Notebook on a minibinder for a TonB C-terminal domain-containing protein

The target was a TonB C-terminal domain-containing protein from Mucilaginibacter agri, and the binder a 67-residue minibinder. Every structure and outcome below was predicted by a computer model; none has been tested in the laboratory.

Target sequence: MKTILTILFIAIATTTHAQQIYSTGTVQGVNHTYIVKTRDFPSNNPLVSIANTQNKTSGQRMKSNRLDYVDPVLLGVKINNTALNNIFKEEIEPSVLQRLAANPQNYVGLIINFKQDGSVLDVTFSTQQTSTITPRIFEKIEDRIKSEITATFNQDKIPGIGAPAYTTFNFITKSYIIYFYKLKQVQ

Starting binder sequence: MSKLEELKNMKPFLLQIADRFDSGDEEFTIKIVLEDDDGEEEEYIIKVKSAEELEKILDELIEELKE

Predicted structure:
Amino acid sequence: MKTILTILFIAIATTTHAQQIYSTGTVQGVNHTYIVKTRDFPSNNPLVSIANTQNKTSGQRMKSNRLDYVDPVLLGVKINNTALNNIFKEEIEPSVLQRLAANPQNYVGLIINFKQDGSVLDVTFSTQQTSTITPRIFEKIEDRIKSEITATFNQDKIPGIGAPAYTTFNFITKSYIIYFYKLKQVQ
Amino acid sequence: MSKLEELKNMKPFLLQIADRFDSGDEEFTIKIVLEDDDGEEEEYIIKVKSAEELEKILDELIEELKE
């Protein structure tokens, strides 16, 4: 009897550990299709990127239209961080958020491309393959980011250009890390 | 998390970011802000030409933080 219980426990733990939700390919939201890509890492739970197939900047990079270098550090990208955190806090089911927050290492990475007017063009999510956040929830978060988040940029004119740095780029990219345990602590 | 733990934890995401900027011959800049449990922040501004070069620098930084 003791040996049988031990075997059952090992089998249950093995199957639970191996479960994954995201793999290379596509996943469906309610209104949009998302491309899932992996980067080769030796890892038990590698990161995947999740991006709307309709993203306008797919395959493009932030690039200056000037021949002389303009340092992206001069962009001074700012958003309402509380508003961004609240979108995640509100759209993720409380029980899911509580479980994700229990491990301080759990996060979602965001890569956001902004227009020069500060509006959001595209969002890319970076998450673990075994994330319990569904494509439907990522879609809701994306929709709210696009409607509720606006960036501002450093307005200082660059010597020799006579205009602020942000005016010289096709779009402005900024990355964010959302740690779930920090969302739980913000009231 | 300690700054060491945070850097190890975010390294895969930093490399995903670098893949988006990697042209093979144009330099790009990544700013990393590490925050420990006491709320103390440390900034690193890293200029590299590739994701491979960034990975090398991140691994060196991880080794330095162990000391």

The starting design laid its first helix across the target's strands. In the middle, the binder's F13 sat in a pocket formed by the target's Y107, G109, L110, I111, S126, S175 and I177. Binder N9 hydrogen-bonded to the backbone of Q105, P12 rested on F41 and L47, and R20 hydrogen-bonded to T124. Around this lay charge pairs between binder and target: D19 with R39, E35 with K182 and K47 with D71.

Step 1 combined the mutations M10→Q/I17→V/E26→G/E27→P. Flag on M10→Q/I17→V/E26→G/E27→P: possible gain in predicted affinity. All four were carried into the working design. M10 had touched the target's I177; Q10 kept that contact and added a hydrogen bond to Y179. V17 still met I111 and S175, G26 had no steady contact, and P27 settled against Y69. The polar glutamine probably suited the edge of the pocket, though the four changes were not separated.

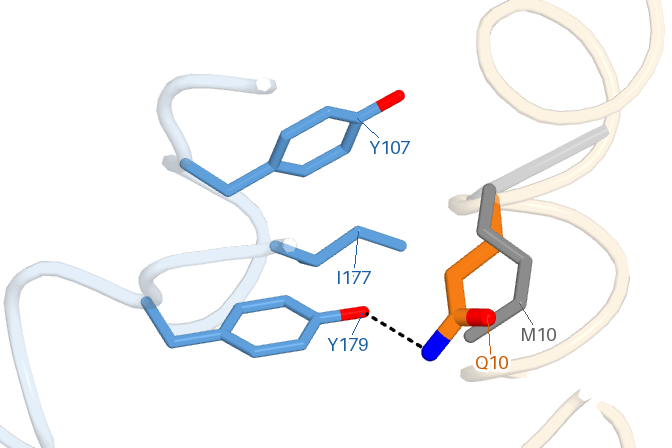
Close-up of M10→Q, with the old side chain gray, the new one orange, and target residues Y107, I177 and Y179 blue. Dashes in these pictures mark polar contacts in a single prediction; a bond that most other predictions lack is treated as absent in the text.

Step 2 combined M1→F/Q16→H/R20→S/S23→D. The change was predicted to hurt binding badly, and the working design stayed as it was. The model gave no reliable placement, so the new contacts cannot be read. In the working design, Q16 hydrogen-bonded to the target's S126, while R20 did so to T124 and lay against I111. Serine is probably too short to replace that arginine.

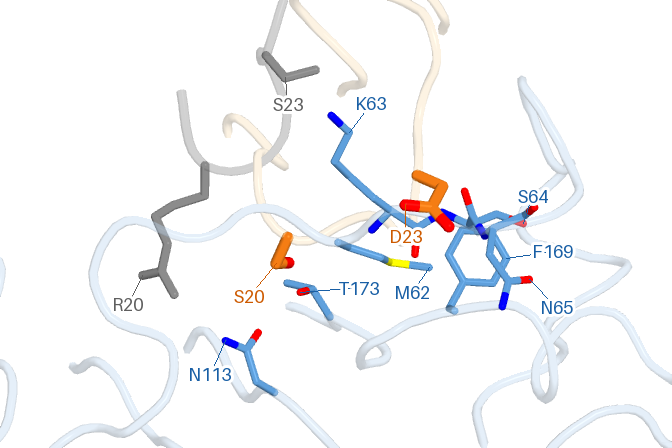
Close-up of R20→S and S23→D, the variant laid onto the earlier design's pose, with target residues M62, K63, S64, N65, N113, F169 and T173.

Step 3 combined F13→H/L15→Y/D19→W/E35→R. Binding verdict, F13→H/L15→Y/D19→W/E35→R in the binder: much worsened, by prediction. None was kept. The binder took a different pose. H13 lost the whole pocket, W19 lost the salt bridge to R39, and R35 swapped its salt bridge with K182 for a place near G59 and R61. Putting arginine near the target's R61 brings like charges together, which probably added to the trouble.

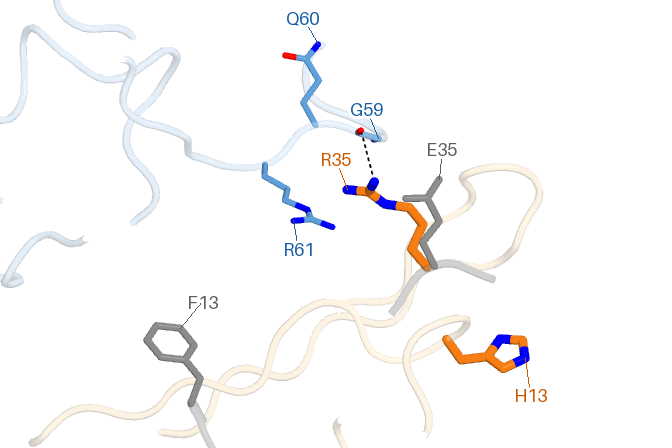
Close-up of F13→H and E35→R, the old binder laid onto the new pose, with target residues G59, Q60 and R61.

Step 4 combined M1→L/F13→Y/Q16→Y. Flag on M1→L/F13→Y/Q16→Y: possible large loss of predicted affinity. The working design was unchanged. Y13 stayed in the pocket and hydrogen-bonded to the backbones of L110 and Y176, but lost contact with I111 and S175. Y16 gave up the hydrogen bond to S126 and spread over R39, L47, S49 and I111, while N9 and P12 lost contacts nearby. The tyrosine hydroxyl probably fits a mostly greasy pocket poorly; more contacts at position 16 did not rescue the set.

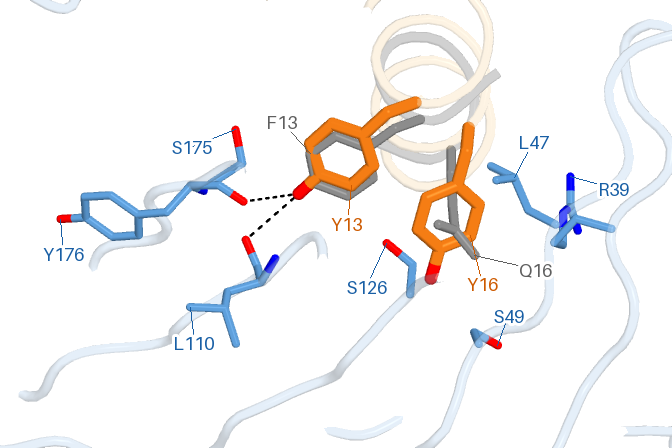
Close-up of F13→Y and Q16→Y, with target residues R39, L47, S49, L110, S126, S175 and Y176.

Step 5 combined E6→M/S23→E/T29→S. The change was predicted to be about neutral for binding, so the working design was left alone. M6 now lay on the target's Y179, which E6 had hardly met. E23 lost S23's contact with R61, and S29 traded T29's contacts with Y69 and P72 for D71 and V73. Gains and losses may simply have offset each other.

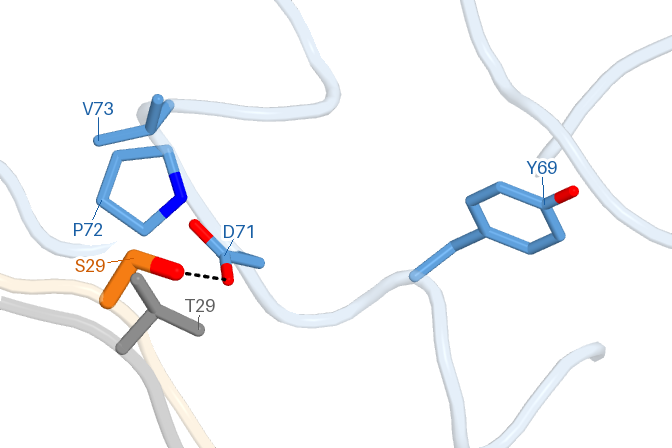
Close-up of T29→S, with target residues Y69, D71, P72 and V73.

Step 6 combined E6→D/Q10→W/D25→I. Binding verdict, E6→D/Q10→W/D25→I in the binder: much worsened in the model. The set was dropped. D6 gained a hydrogen bond to Y179, and W10 kept its contacts with I177 and Y179. I25, however, lost D25's salt bridge with the target's K63, since isoleucine carries no charge. That is a plausible part of the cost, but not a proven one.

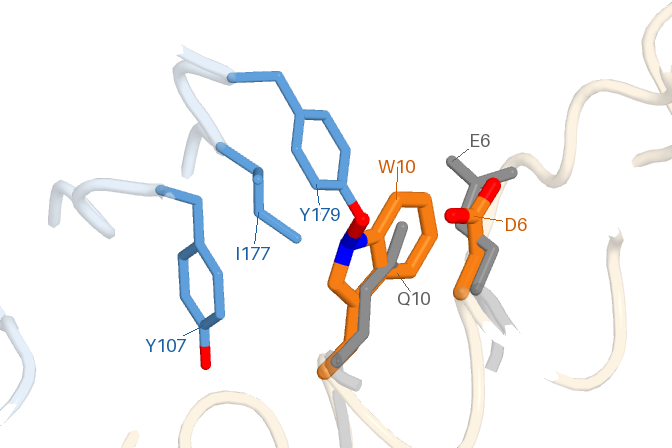
Close-up of Q10→W and E6→D, with target residues Y107, I177 and Y179.

Step 7 combined Q16→N/D19→L/D25→L. Flag on Q16→N/D19→L/D25→L: possible large loss of predicted affinity. The working design stood. No trustworthy pose came back. Both leucines replaced acids that had paired with basic target residues, D19 with R39 and D25 with K63, so lost charge pairing is the likeliest reason.

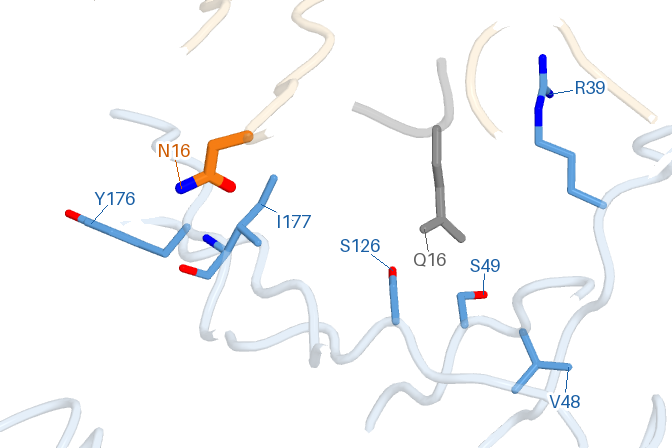
Close-up of Q16→N, the variant laid onto the earlier design's pose, with target residues R39, V48, S49, S126, Y176 and I177.

Step 8 combined D19→V/F21→R/T29→I/I45→S. The change was predicted to hurt binding severely, and nothing was carried forward. Again the pose was unreliable. V19 could not pair with R39, and I29 could not make T29's side-chain hydrogen bond to Y69. I45 had no steady target contact, so any effect there would have to come through the binder's own fold.

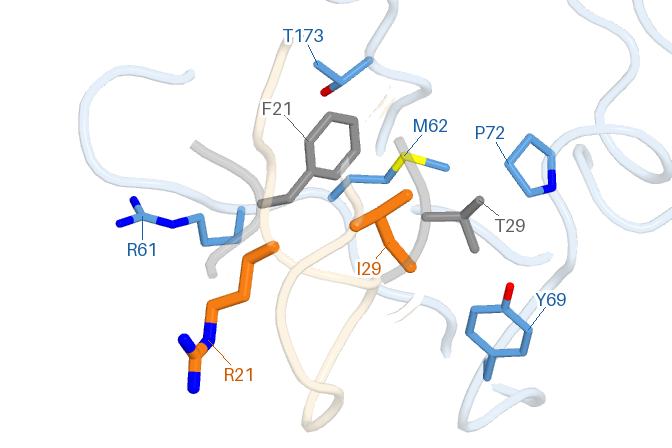
Close-up of T29→I and F21→R, the variant laid onto the earlier design's pose, with target residues R61, M62, Y69, P72 and T173.

Step 9 combined V17→I/S23→E/D25→W/E35→G. Binding verdict, V17→I/S23→E/D25→W/E35→G in the binder: much worsened, as modelled. The working design was retained. I17 still met I111 and S175, but W25 moved to R61 and G35 touched nothing steadily. The salt bridges to K63 and K182 were both gone, a probable reason for the loss, and the pose shifted.

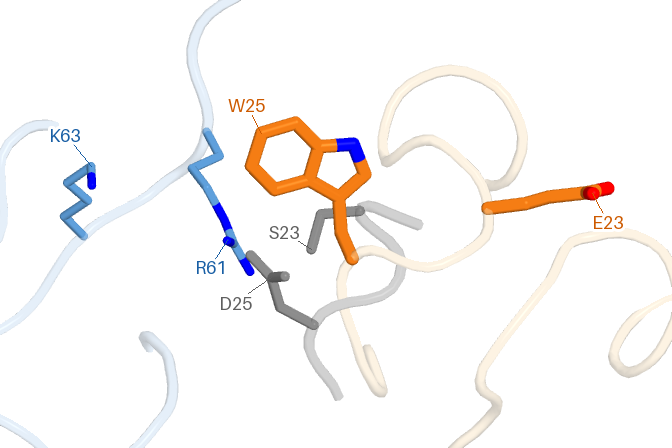
Close-up of D25→W and S23→E, with target residues R61 and K63.

Step 10 combined N9→D/L15→R. Flag on N9→D/L15→R: possible large loss of predicted affinity. Neither was kept. The pose could not be trusted. N9 had bonded through its side chain to the backbone of Q105, and through its own backbone to Y107; L15 had rested on F41. Both mutations put charge where neutral side chains had sat, which may be why they failed together.

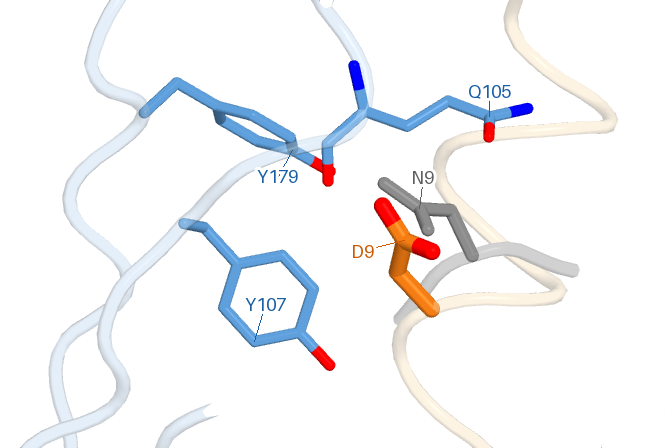
Close-up of N9→D, the variant laid onto the earlier design's pose, with target residues Q105, Y107 and Y179.

Step 11 combined E6→M/L54→F. The change was predicted to help binding, and both mutations joined the working design. M6 lay on the target's Y179 and its backbone hydrogen-bonded there; N9 also gained a hydrogen bond to Y179. Greasy methionine probably suits that aromatic ring better than glutamate. F54, like L54, had no steady target contact, so the contacts do not show what it contributed.

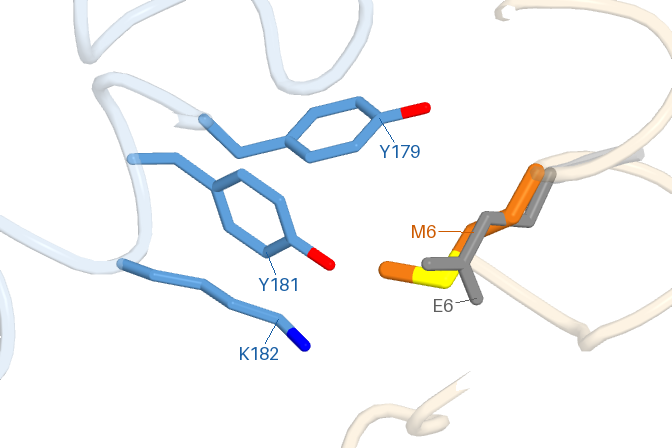
Close-up of E6→M, with target residues Y179, Y181 and K182.

Step 12 combined N9→H/P12→L/Q16→L/D25→E. Binding verdict, N9→H/P12→L/Q16→L/D25→E in the binder: much worsened, on the model's reckoning. The working design held. H9 still bonded to Q105 but lost Y179, and L12 kept F41 and L47. L16 moved to R39 without the S126 hydrogen bond, which leucine's side chain cannot make. E25 kept its charge yet lost K63.

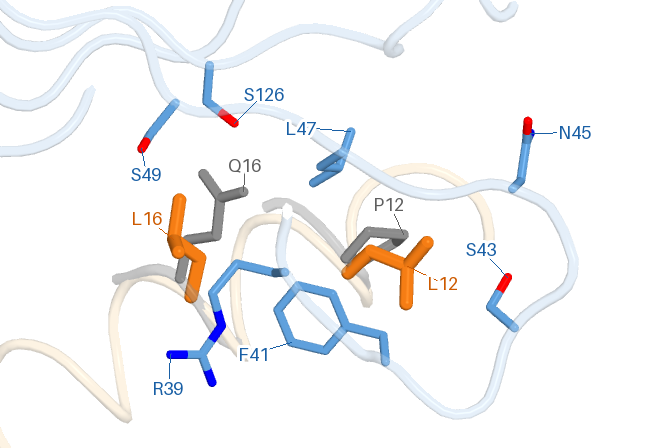
Close-up of Q16→L and P12→L, with target residues R39, F41, S43, N45, L47, S49 and S126.

Step 13 combined Q16→E/F21→L/D25→Q. Flag on Q16→E/F21→L/D25→Q: possible gain in predicted affinity. All three entered the working design. E16 kept the hydrogen bond to S126 and also touched I111. L21 kept T173 but let go of M62. Q25 gave up the salt bridge with K63, yet still lay against it and bonded to the backbone of S64. Keeping polar contacts at 16 and 25 probably mattered, though the mutations were not tested apart.

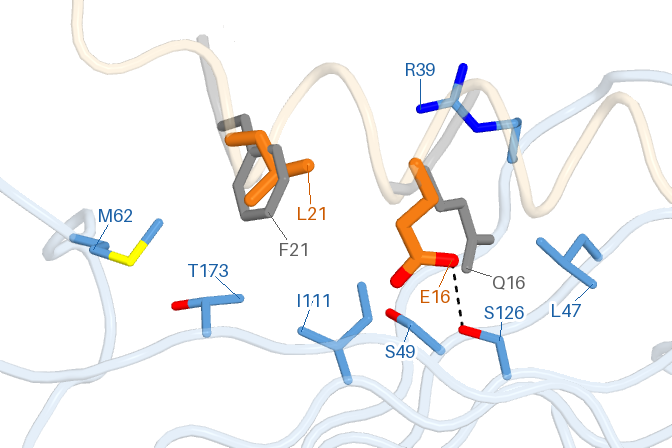
Close-up of Q16→E and F21→L, with target residues R39, L47, S49, M62, I111, S126 and T173.

Step 14 combined Q10→A/F13→A/R20→G. The change was predicted to hurt binding heavily, and the working design stayed put. A13 kept only Y107 and I177 from the pocket, A10 lost the hydrogen bond to Y179, and G20 lost T124. E16 did gain a salt bridge with R39. The small side chains probably left too much of the surface uncovered.

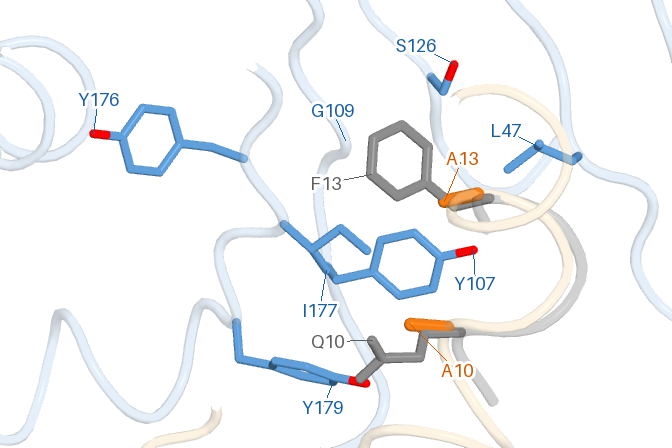
Close-up of F13→A and Q10→A, with target residues L47, Y107, G109, S126, Y176, I177 and Y179.

Step 15 combined P12→V/S23→R/F28→E. Binding verdict, P12→V/S23→R/F28→E in the binder: much worsened, by prediction. None was adopted. V12 kept F41 and L47 but lost P42, and R23 left K63 for a faint touch on R61. The pose shifted, and F13 lost Y107. Arginine beside those basic residues probably did not help.

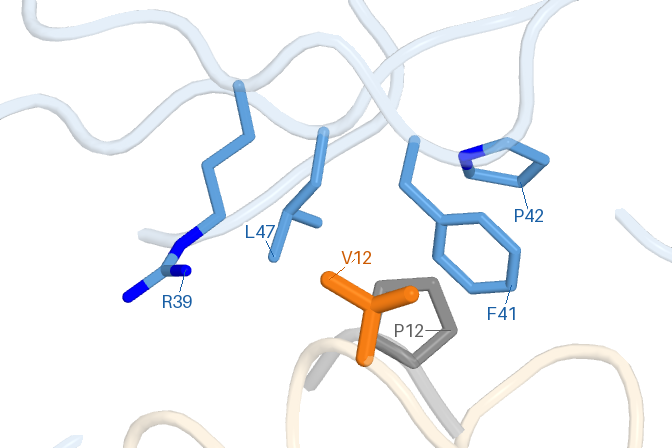
Close-up of P12→V, with target residues R39, F41, P42 and L47.

The best design overall was therefore the one from step 13, predicted to be far better than the start. It carried E6→M, M10→Q, Q16→E, I17→V, F21→L, D25→Q, E26→G, E27→P and L54→F.

Final binder sequence: MSKLEMLKNQKPFLLEVADRLDSGQGPFTIKIVLEDDDGEEEEYIIKVKSAEEFEKILDELIEELKE

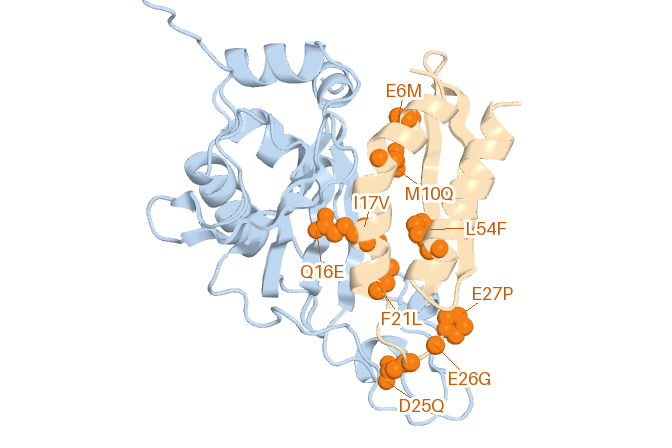
The whole final complex, target pale blue and binder pale orange, with the side chains that differ from the start as orange spheres.

What this target wants, as far as the predictions go, is a binder helix built around phenylalanine at 13. Histidine, tyrosine and alanine there all came in sets that fared far worse. Beside it, the predictions favor a polar side chain at 16 that can reach S126: glutamine or glutamate served, while leucine and tyrosine lost that bond. They also favor asparagine at 9 for the Q105 backbone, glutamine at 10 for I177 and Y179, proline at 12 against F41 and L47, and arginine at 20 for T124. Methionine at 6 suits Y179, though its benefit was seen only in one of two sets. Acids at 19 and 35 answer R39 and K182; no replacement tried at either was in a set that held up. At 25, aspartate or glutamine worked near K63, whereas greasy residues, and even glutamate, came in failing sets. Best avoided are extra positive charge near R61 and K63, and small or polar substitutes in the central pocket. Since mutations were always combined, each of these lessons remains a lead rather than a proof.